Design review of a nanobody against the toxin RelE

RelE is the toxin of a bacterial addiction module, or toxin-antitoxin pair. The site considered here is mostly helical and bordered by strands, and it mixes hydrophobic side chains with basic ones.

Target sequence: MMSEKRFRLIYDTEFIAQLKAIERKHHALIRNVIETQLSYEPDTETRNRKLLNPPTAFGARWELRFGNKNQFRIFYSTYPETAEVRILAIGVKHRERLYIGGKEVKI

Starting nanobody: QLQLVESGGGLVQAGGSMRLSCAASGSDEDYYAGWHRQAPGKQRELVAAIVYGFYGVDDSVKGRFTISRDNTKNTVYLQMNSLKVEDTAVYYCARYDDSEDGARDYWGQGTQVTVSS

A model of the two together, with the target as the first chain:
Amino acid sequence: MMSEKRFRLIYDTEFIAQLKAIERKHHALIRNVIETQLSYEPDTETRNRKLLNPPTAFGARWELRFGNKNQFRIFYSTYPETAEVRILAIGVKHRERLYIGGKEVKI
Amino acid sequence: QLQLVESGGGLVQAGGSMRLSCAASGSDEDYYAGWHRQAPGKQRELVAAIVYGFYGVDDSVKGRFTISRDNTKNTVYLQMNSLKVEDTAVYYCARYDDSEDGARDYWGQGTQVTVSS
Repeated sequence: MMSEKRFRLIYDTEFIAQLKAIERKHHALIRNVIETQLSYEPDTETRNRKLLNPPTAFGARWELRFGNKNQFRIFYSTYPETAEVRILAIGVKHRERLYIGGKEVKI
Repeated sequence: QLQLVESGGGLVQAGGSMRLSCAASGSDEDYYAGWHRQAPGKQRELVAAIVYGFYGVDDSVKGRFTISRDNTKNTVYLQMNSLKVEDTAVYYCARYDDSEDGARDYWGQGTQVTVSS
């Protein structure tokens, strides 16, 4: 019996800074979802994890959607050779617009 | 009212280690804290950050610097190992607090770190 390959989660400083724009009450959910969804098989498309093509300007190749009415977006990239996931940014959807660090962006 | 007290800076030889501390008088366990640095003639840059259960360091110091928090002392630390001359800068503790009187960024006065060859 062999368990799944576990990926190490590496948080970019920009992701950490962007959490300032997200209310504290959501931080535990964000942590739990990242850990449960990205520690194993982070590079497998699911209902909530989608490959981005082209990658974002800040280098993210994947997006994870979650939260009430899919309001949150985690932008990340995977490195299977070293079993690492780099968490690059977090965004919030509000009225069909995406905000990263409190600023509207186009992805 | 949040007040920040920085300590730990000074002179150290290359290859050495140093720990900076940033103690706060008020408390909120899930606060954002960051360490920034500014070398002469350079822009201030974010070196390490921690909020809630998330922490990270800039690529330029990865593997050498570690940020941590002791909530019982309401203190954030920057452990700096394998120091290089290019790490010479004034280091600033920053803290974001969105309690009581609205959201605010608080900054320490800065502490000089000098790495000699």

The structures are predictions, and each change in binding is a model's assessment of them, with nothing measured. Residues are numbered sequentially along each chain, without an antibody numbering scheme.

In the starting design, the binder's Y32, A49, V51, Y52 and F54 cover a target surface that includes F15, I16, L19 and H27. Binder D28 and D98 form salt bridges with target R24, D105 with target K20, and D59 with target R86. Each step alters the best binder so far, the incumbent, and is judged against it.

The first step, A49D in CDR2, is computed to be strongly unfavorable. The alanine rests against target I16, and with aspartate the model finds no reliable binding arrangement. Burying a charge against a hydrophobic side chain is the likely cost.

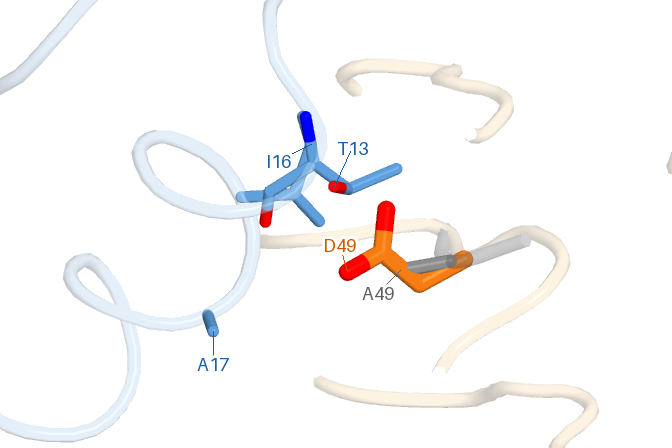
A49D overlaid on the earlier pose, with the old side chain gray, the new one orange and target T13, I16 and A17 blue. These views use one predicted model apiece and draw its polar contacts as dashes; only those that persist from model to model count as bonds in the text.

D30Q/V57Y, in CDR1 and CDR2, is inferior by the score. D30 lies against target R24, whereas glutamine holds no consistent contact. V57 grazes target T13, and tyrosine only brushes Y11, D12 and T13. Binder Y32 also loses target I16, and binder D59 comes near the like-charged target D12. The loss cannot be assigned to either replacement alone.

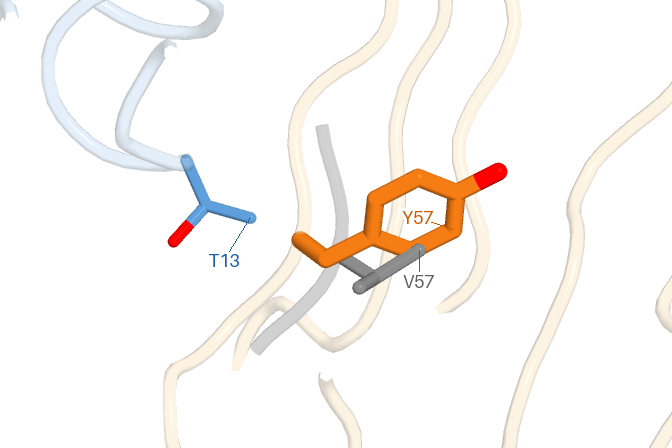
V57Y beside target T13.

G56V in CDR2 is expected to reduce affinity sharply. The glycine sits just within reach of target Y11, T13 and I16, and the valine variant cannot be placed with confidence. There may be no room for a branched side chain, or the loop may need glycine's backbone freedom.

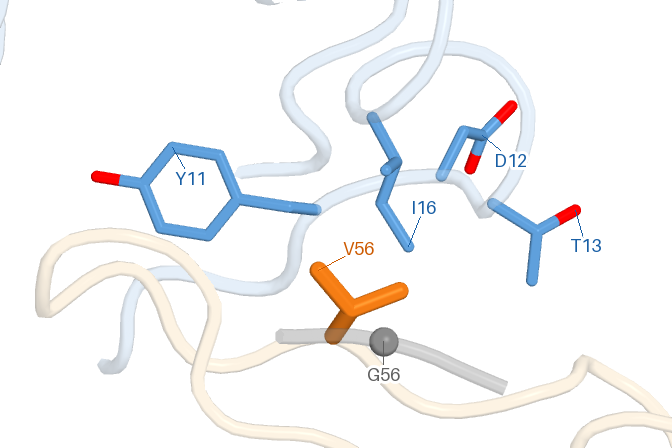
G56V with target Y11, D12, T13 and I16.

With F54E in CDR2, the modelled interface deteriorates severely. The phenylalanine nestles among target Y11, F15, L19, I30 and R31, while glutamate yields no dependable complex. This largely nonpolar pocket probably cannot repay the cost of stripping water from a carboxylate.

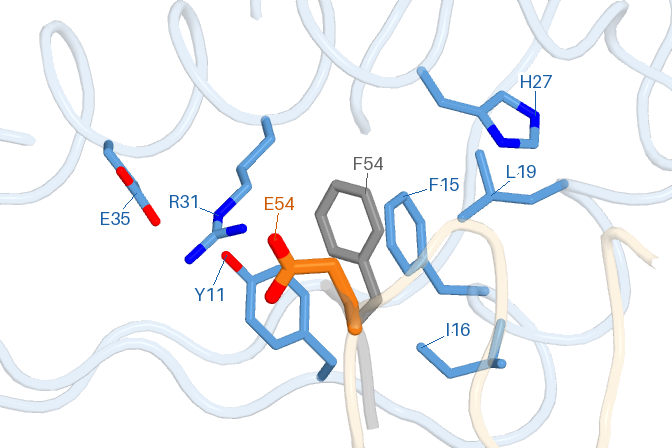
F54E superimposed on the earlier pose, among target Y11, F15, L19, R31 and their neighbors.

Y96F in CDR3 is computed to be favorable, and this variant displaces the starting design as the incumbent. Both rings lie against target K20, so the contacts do not explain the gain. One possibility is that the ring suits the lysine's hydrocarbon stem, while the hydroxyl lacks a good partner.

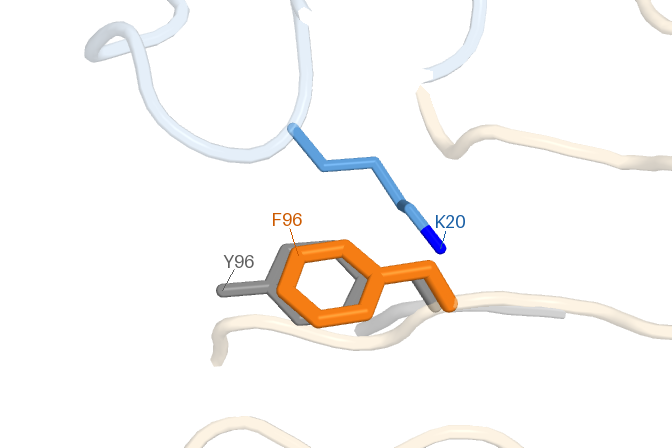
Y96F next to target K20.

F96M, at the same position, is far inferior by the score. Methionine still meets target K20 and binder D98 gains packing against target R24, but binder Y32 loses target A17. A flexible chain may support this part of the interface less well than a flat ring.

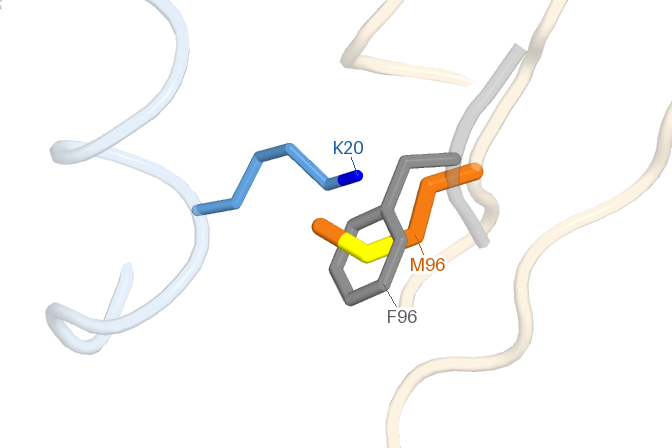
F96M next to target K20.

G53E in CDR2 is expected to reduce affinity. Glycine and glutamate both make only glancing contact with target R31, and no salt bridge appears despite the opposite charges. The loop perhaps gives up flexibility and receives nothing in exchange.

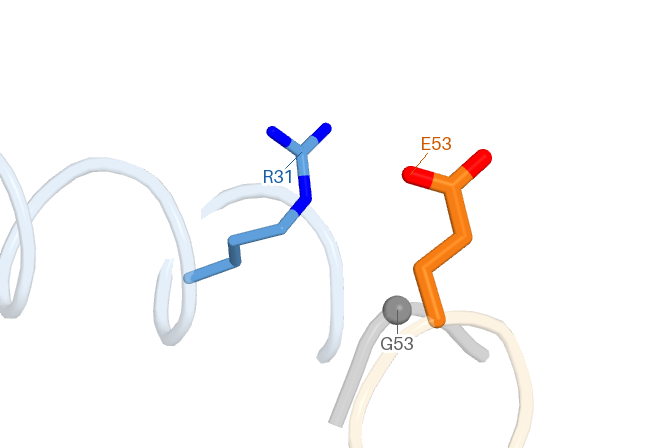
G53E near target R31.

F96I in CDR3 is computed to be highly unfavorable. The ring that lies on target K20 is removed, and the model no longer settles on a trustworthy complex. Together with the methionine result, this suggests that hydrophobicity alone is insufficient here.

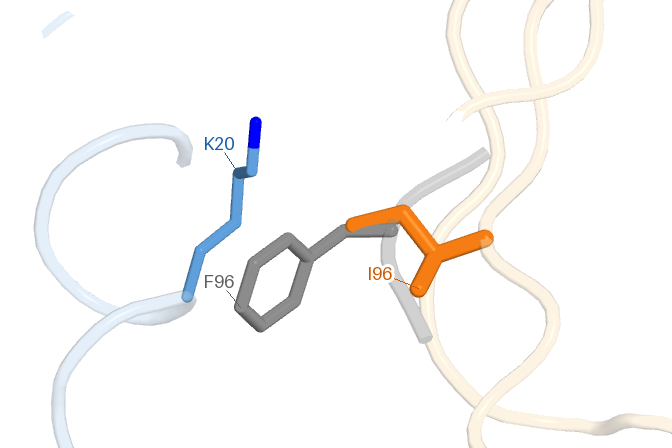
F96I shown with target K20.

Y32F in CDR1 is essentially neutral by the score, so the incumbent keeps its tyrosine. Either ring covers target I16, A17 and K20, which suggests that the hydroxyl contributes little at this position.

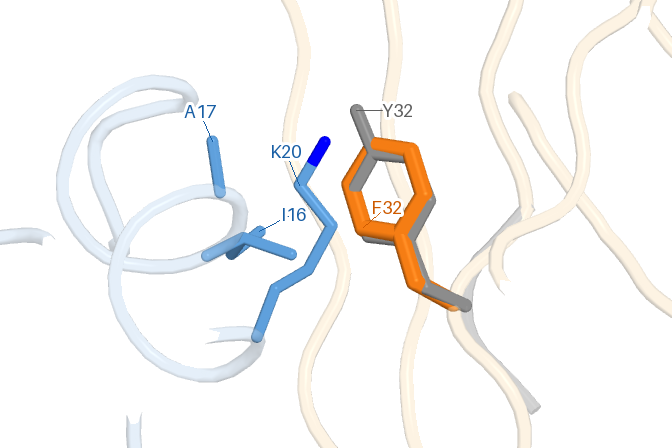
Y32F with target I16, A17 and K20.

With Y52D in CDR2, the modelled interface improves, and the replacement joins Y96F in the incumbent. The tyrosine leans on target H27, A28 and R31. Aspartate instead makes a salt bridge with R24, a hydrogen bond to H27 and a backbone hydrogen bond with R31. Binder D98 gives up its own bridge to R24, but the new polar contacts on this basic edge of the site appear to outweigh that loss.

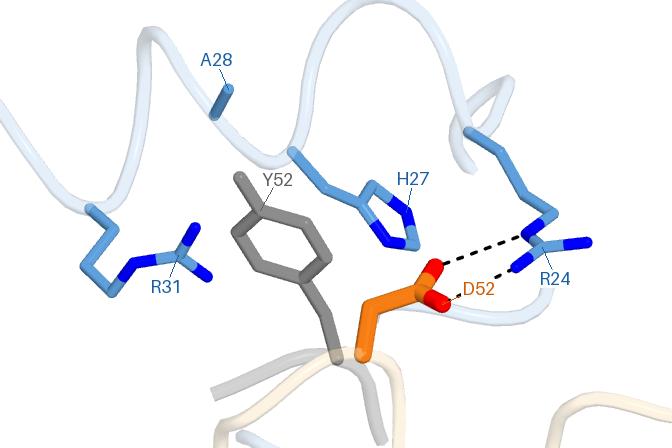
Y52D among target R24, H27, A28 and R31.

F96Q in CDR3 is expected to reduce affinity greatly. Glutamine stays against target K20 and binder F54 picks up target I16, but binder Y32 loses target A17, as it does with methionine. Simply touching the lysine seems to matter less than doing so with an aromatic ring.

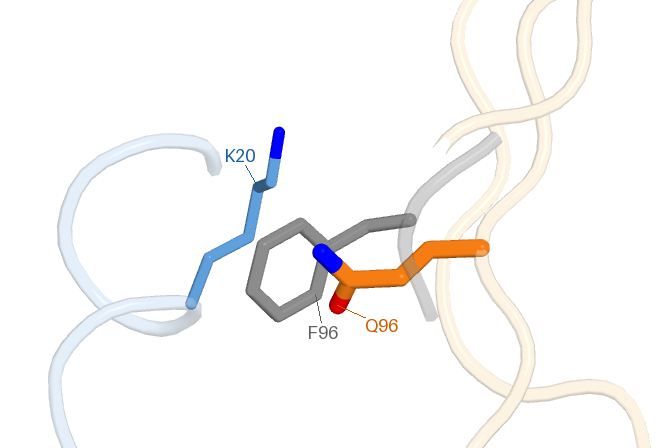
F96Q beside target K20.

F54G in CDR2 is far inferior by the score. It removes the side chain that engages target Y11, F15, L19, I30 and R31, and the predicted placement becomes unreliable. Since glycine adds no charge, losing the ring may be damaging enough by itself.

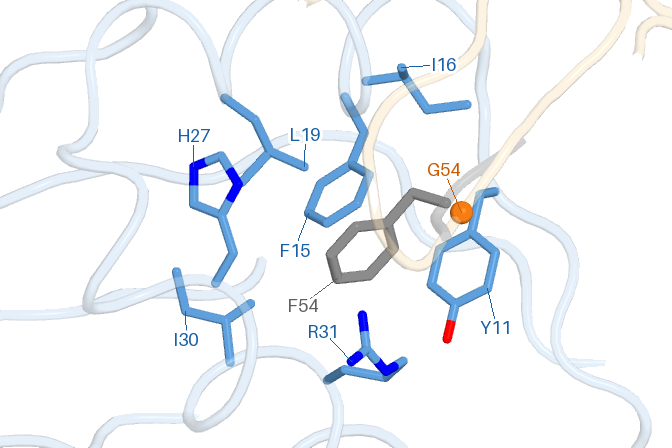
F54G overlaid on the earlier pose, with target residues including Y11, F15, L19, I30 and R31.

With A49P in CDR2, the modelled interface deteriorates markedly. Proline keeps the alanine's contact with target I16 and adds T13, while I16 loses binder V51 and gains binder F54. Proline lacks a backbone NH and may distort the strand leading into the loop, a cost that extra contact would not offset.

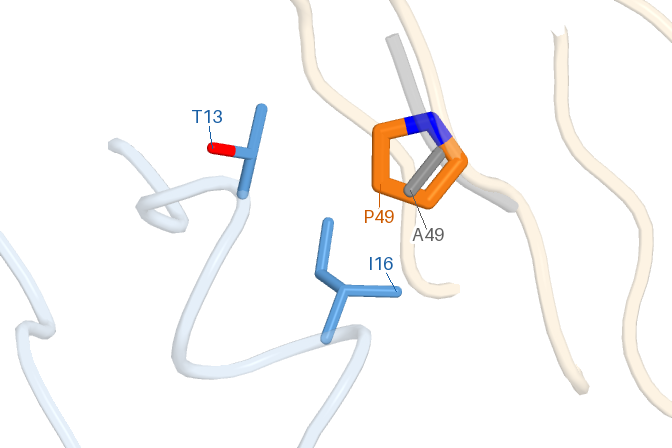
A49P with target T13 and I16.

D105V in CDR3 is computed to be very unfavorable. The aspartate's salt bridge with target K20 gives way to a faint contact from valine, and binder Y32 slips off target A17. The lysine apparently needs a partner for its charge as well as a ring alongside it.

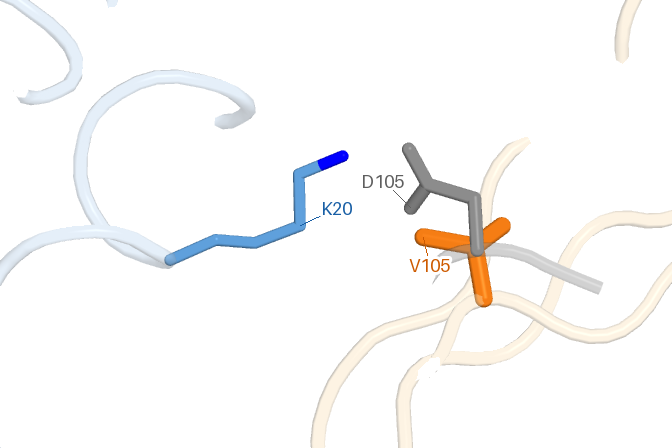
D105V near target K20.

I50W in CDR2 is inferior by the score. Both side chains only skim target I16, although binder Y31 gains contact with target H27. These contacts leave the loss unexplained, but the bulky indole may fit poorly within the nanobody itself.

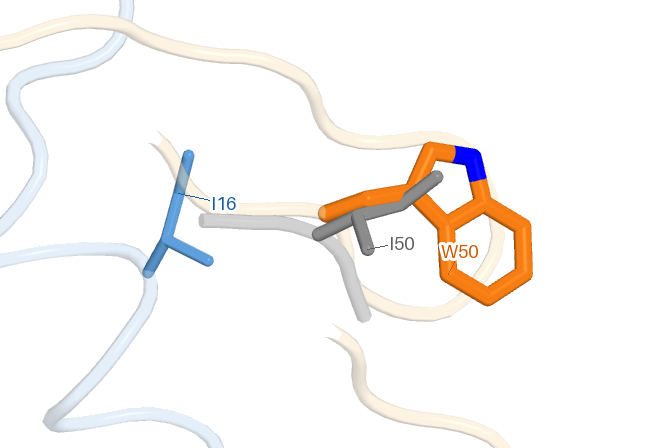
I50W beside target I16.

F54S in CDR2 is expected to reduce affinity substantially. The ring's contacts with target Y11, F15, L19, I30 and R31 are given up, and no convincing complex emerges. A small polar side chain presumably leaves the pocket unfilled, much as glycine does.

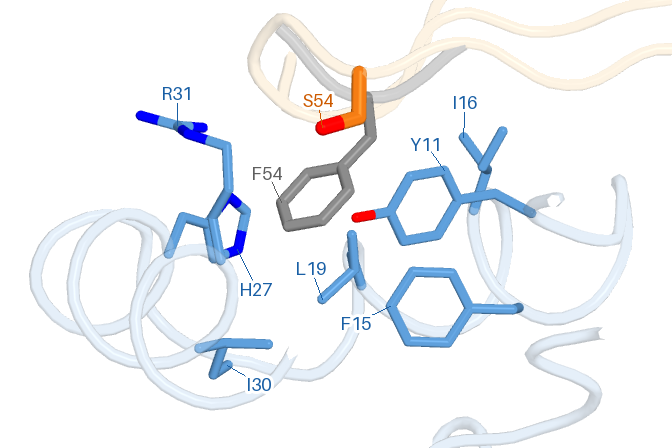
F54S set onto the earlier pose, with target residues including Y11, F15, L19, I30 and R31.

Y31D/V51I, in CDR1 and CDR2, is superior by the score and becomes the incumbent. Isoleucine retains the valine's contacts with target I16 and L19 and extends to K20 and H27. Y31 rests on target R24, which the aspartate hardly reaches. Elsewhere, binder E29 gains a backbone hydrogen bond with R24, and binder D52 settles against H27. Fuller packing and a more acidic loop near the arginine are both plausible causes, and this step does not separate them.

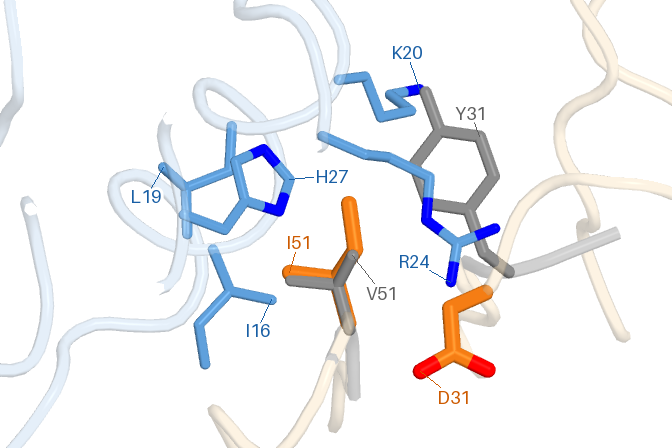
Y31D/V51I with target I16, L19, K20, R24 and H27.

The best design overall carries Y31D/V51I/Y52D/Y96F. It is far superior to the starting nanobody by the score, and its interface is predicted with confidence.

Final nanobody: QLQLVESGGGLVQAGGSMRLSCAASGSDEDDYAGWHRQAPGKQRELVAAIIDGFYGVDDSVKGRFTISRDNTKNTVYLQMNSLKVEDTAVYYCARFDDSEDGARDYWGQGTQVTVSS

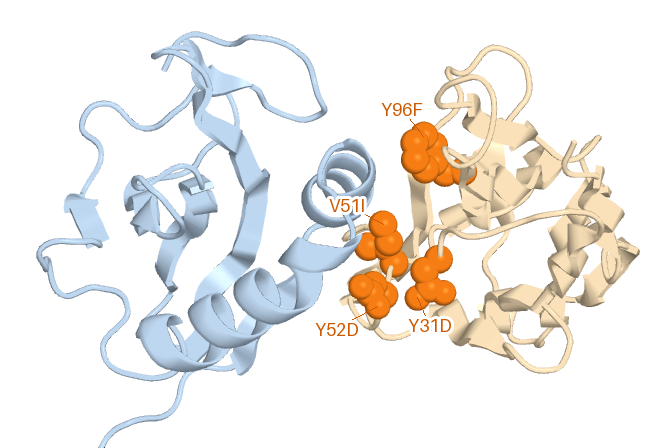
The whole final complex, with the target pale blue, the binder pale orange and side chains that differ from the start as orange spheres.

Against this face of RelE, the predictions favor a close-fitting hydrophobic center with acidic residues around it. In the center, binder F54 occupies the pocket formed by target Y11, F15, L19 and R31, and is much preferred to glutamate, glycine or serine. Target I16 is covered by a small alanine at binder position 49, an aromatic ring at 32 (tyrosine or phenylalanine) and an aliphatic side chain at 51, where isoleucine is supported only in combination with Y31D.

Around that center, the predictions favor two partners for target K20: the carboxylate of D105 and an aromatic ring at 96, with phenylalanine ahead of tyrosine. Aspartate at binder position 52 suits the basic edge, and in the final model it keeps its hydrogen bonds with target H27 and R31, though not its salt bridge with R24. The framework contacts, L46 with target T13 and D59 with target R86, persist but are untested, as is the possible repulsion between binder K62 and target R8 and R86.

The computed results argue against charge or proline at binder position 49, non-aromatic side chains at 54 or 96, added bulk at 50 or 56, and removal of the acid at 105. Nearness to a basic residue is not enough to justify an acid, as G53E shows. The predictions favor one most clearly where it can form a salt bridge or hydrogen bond.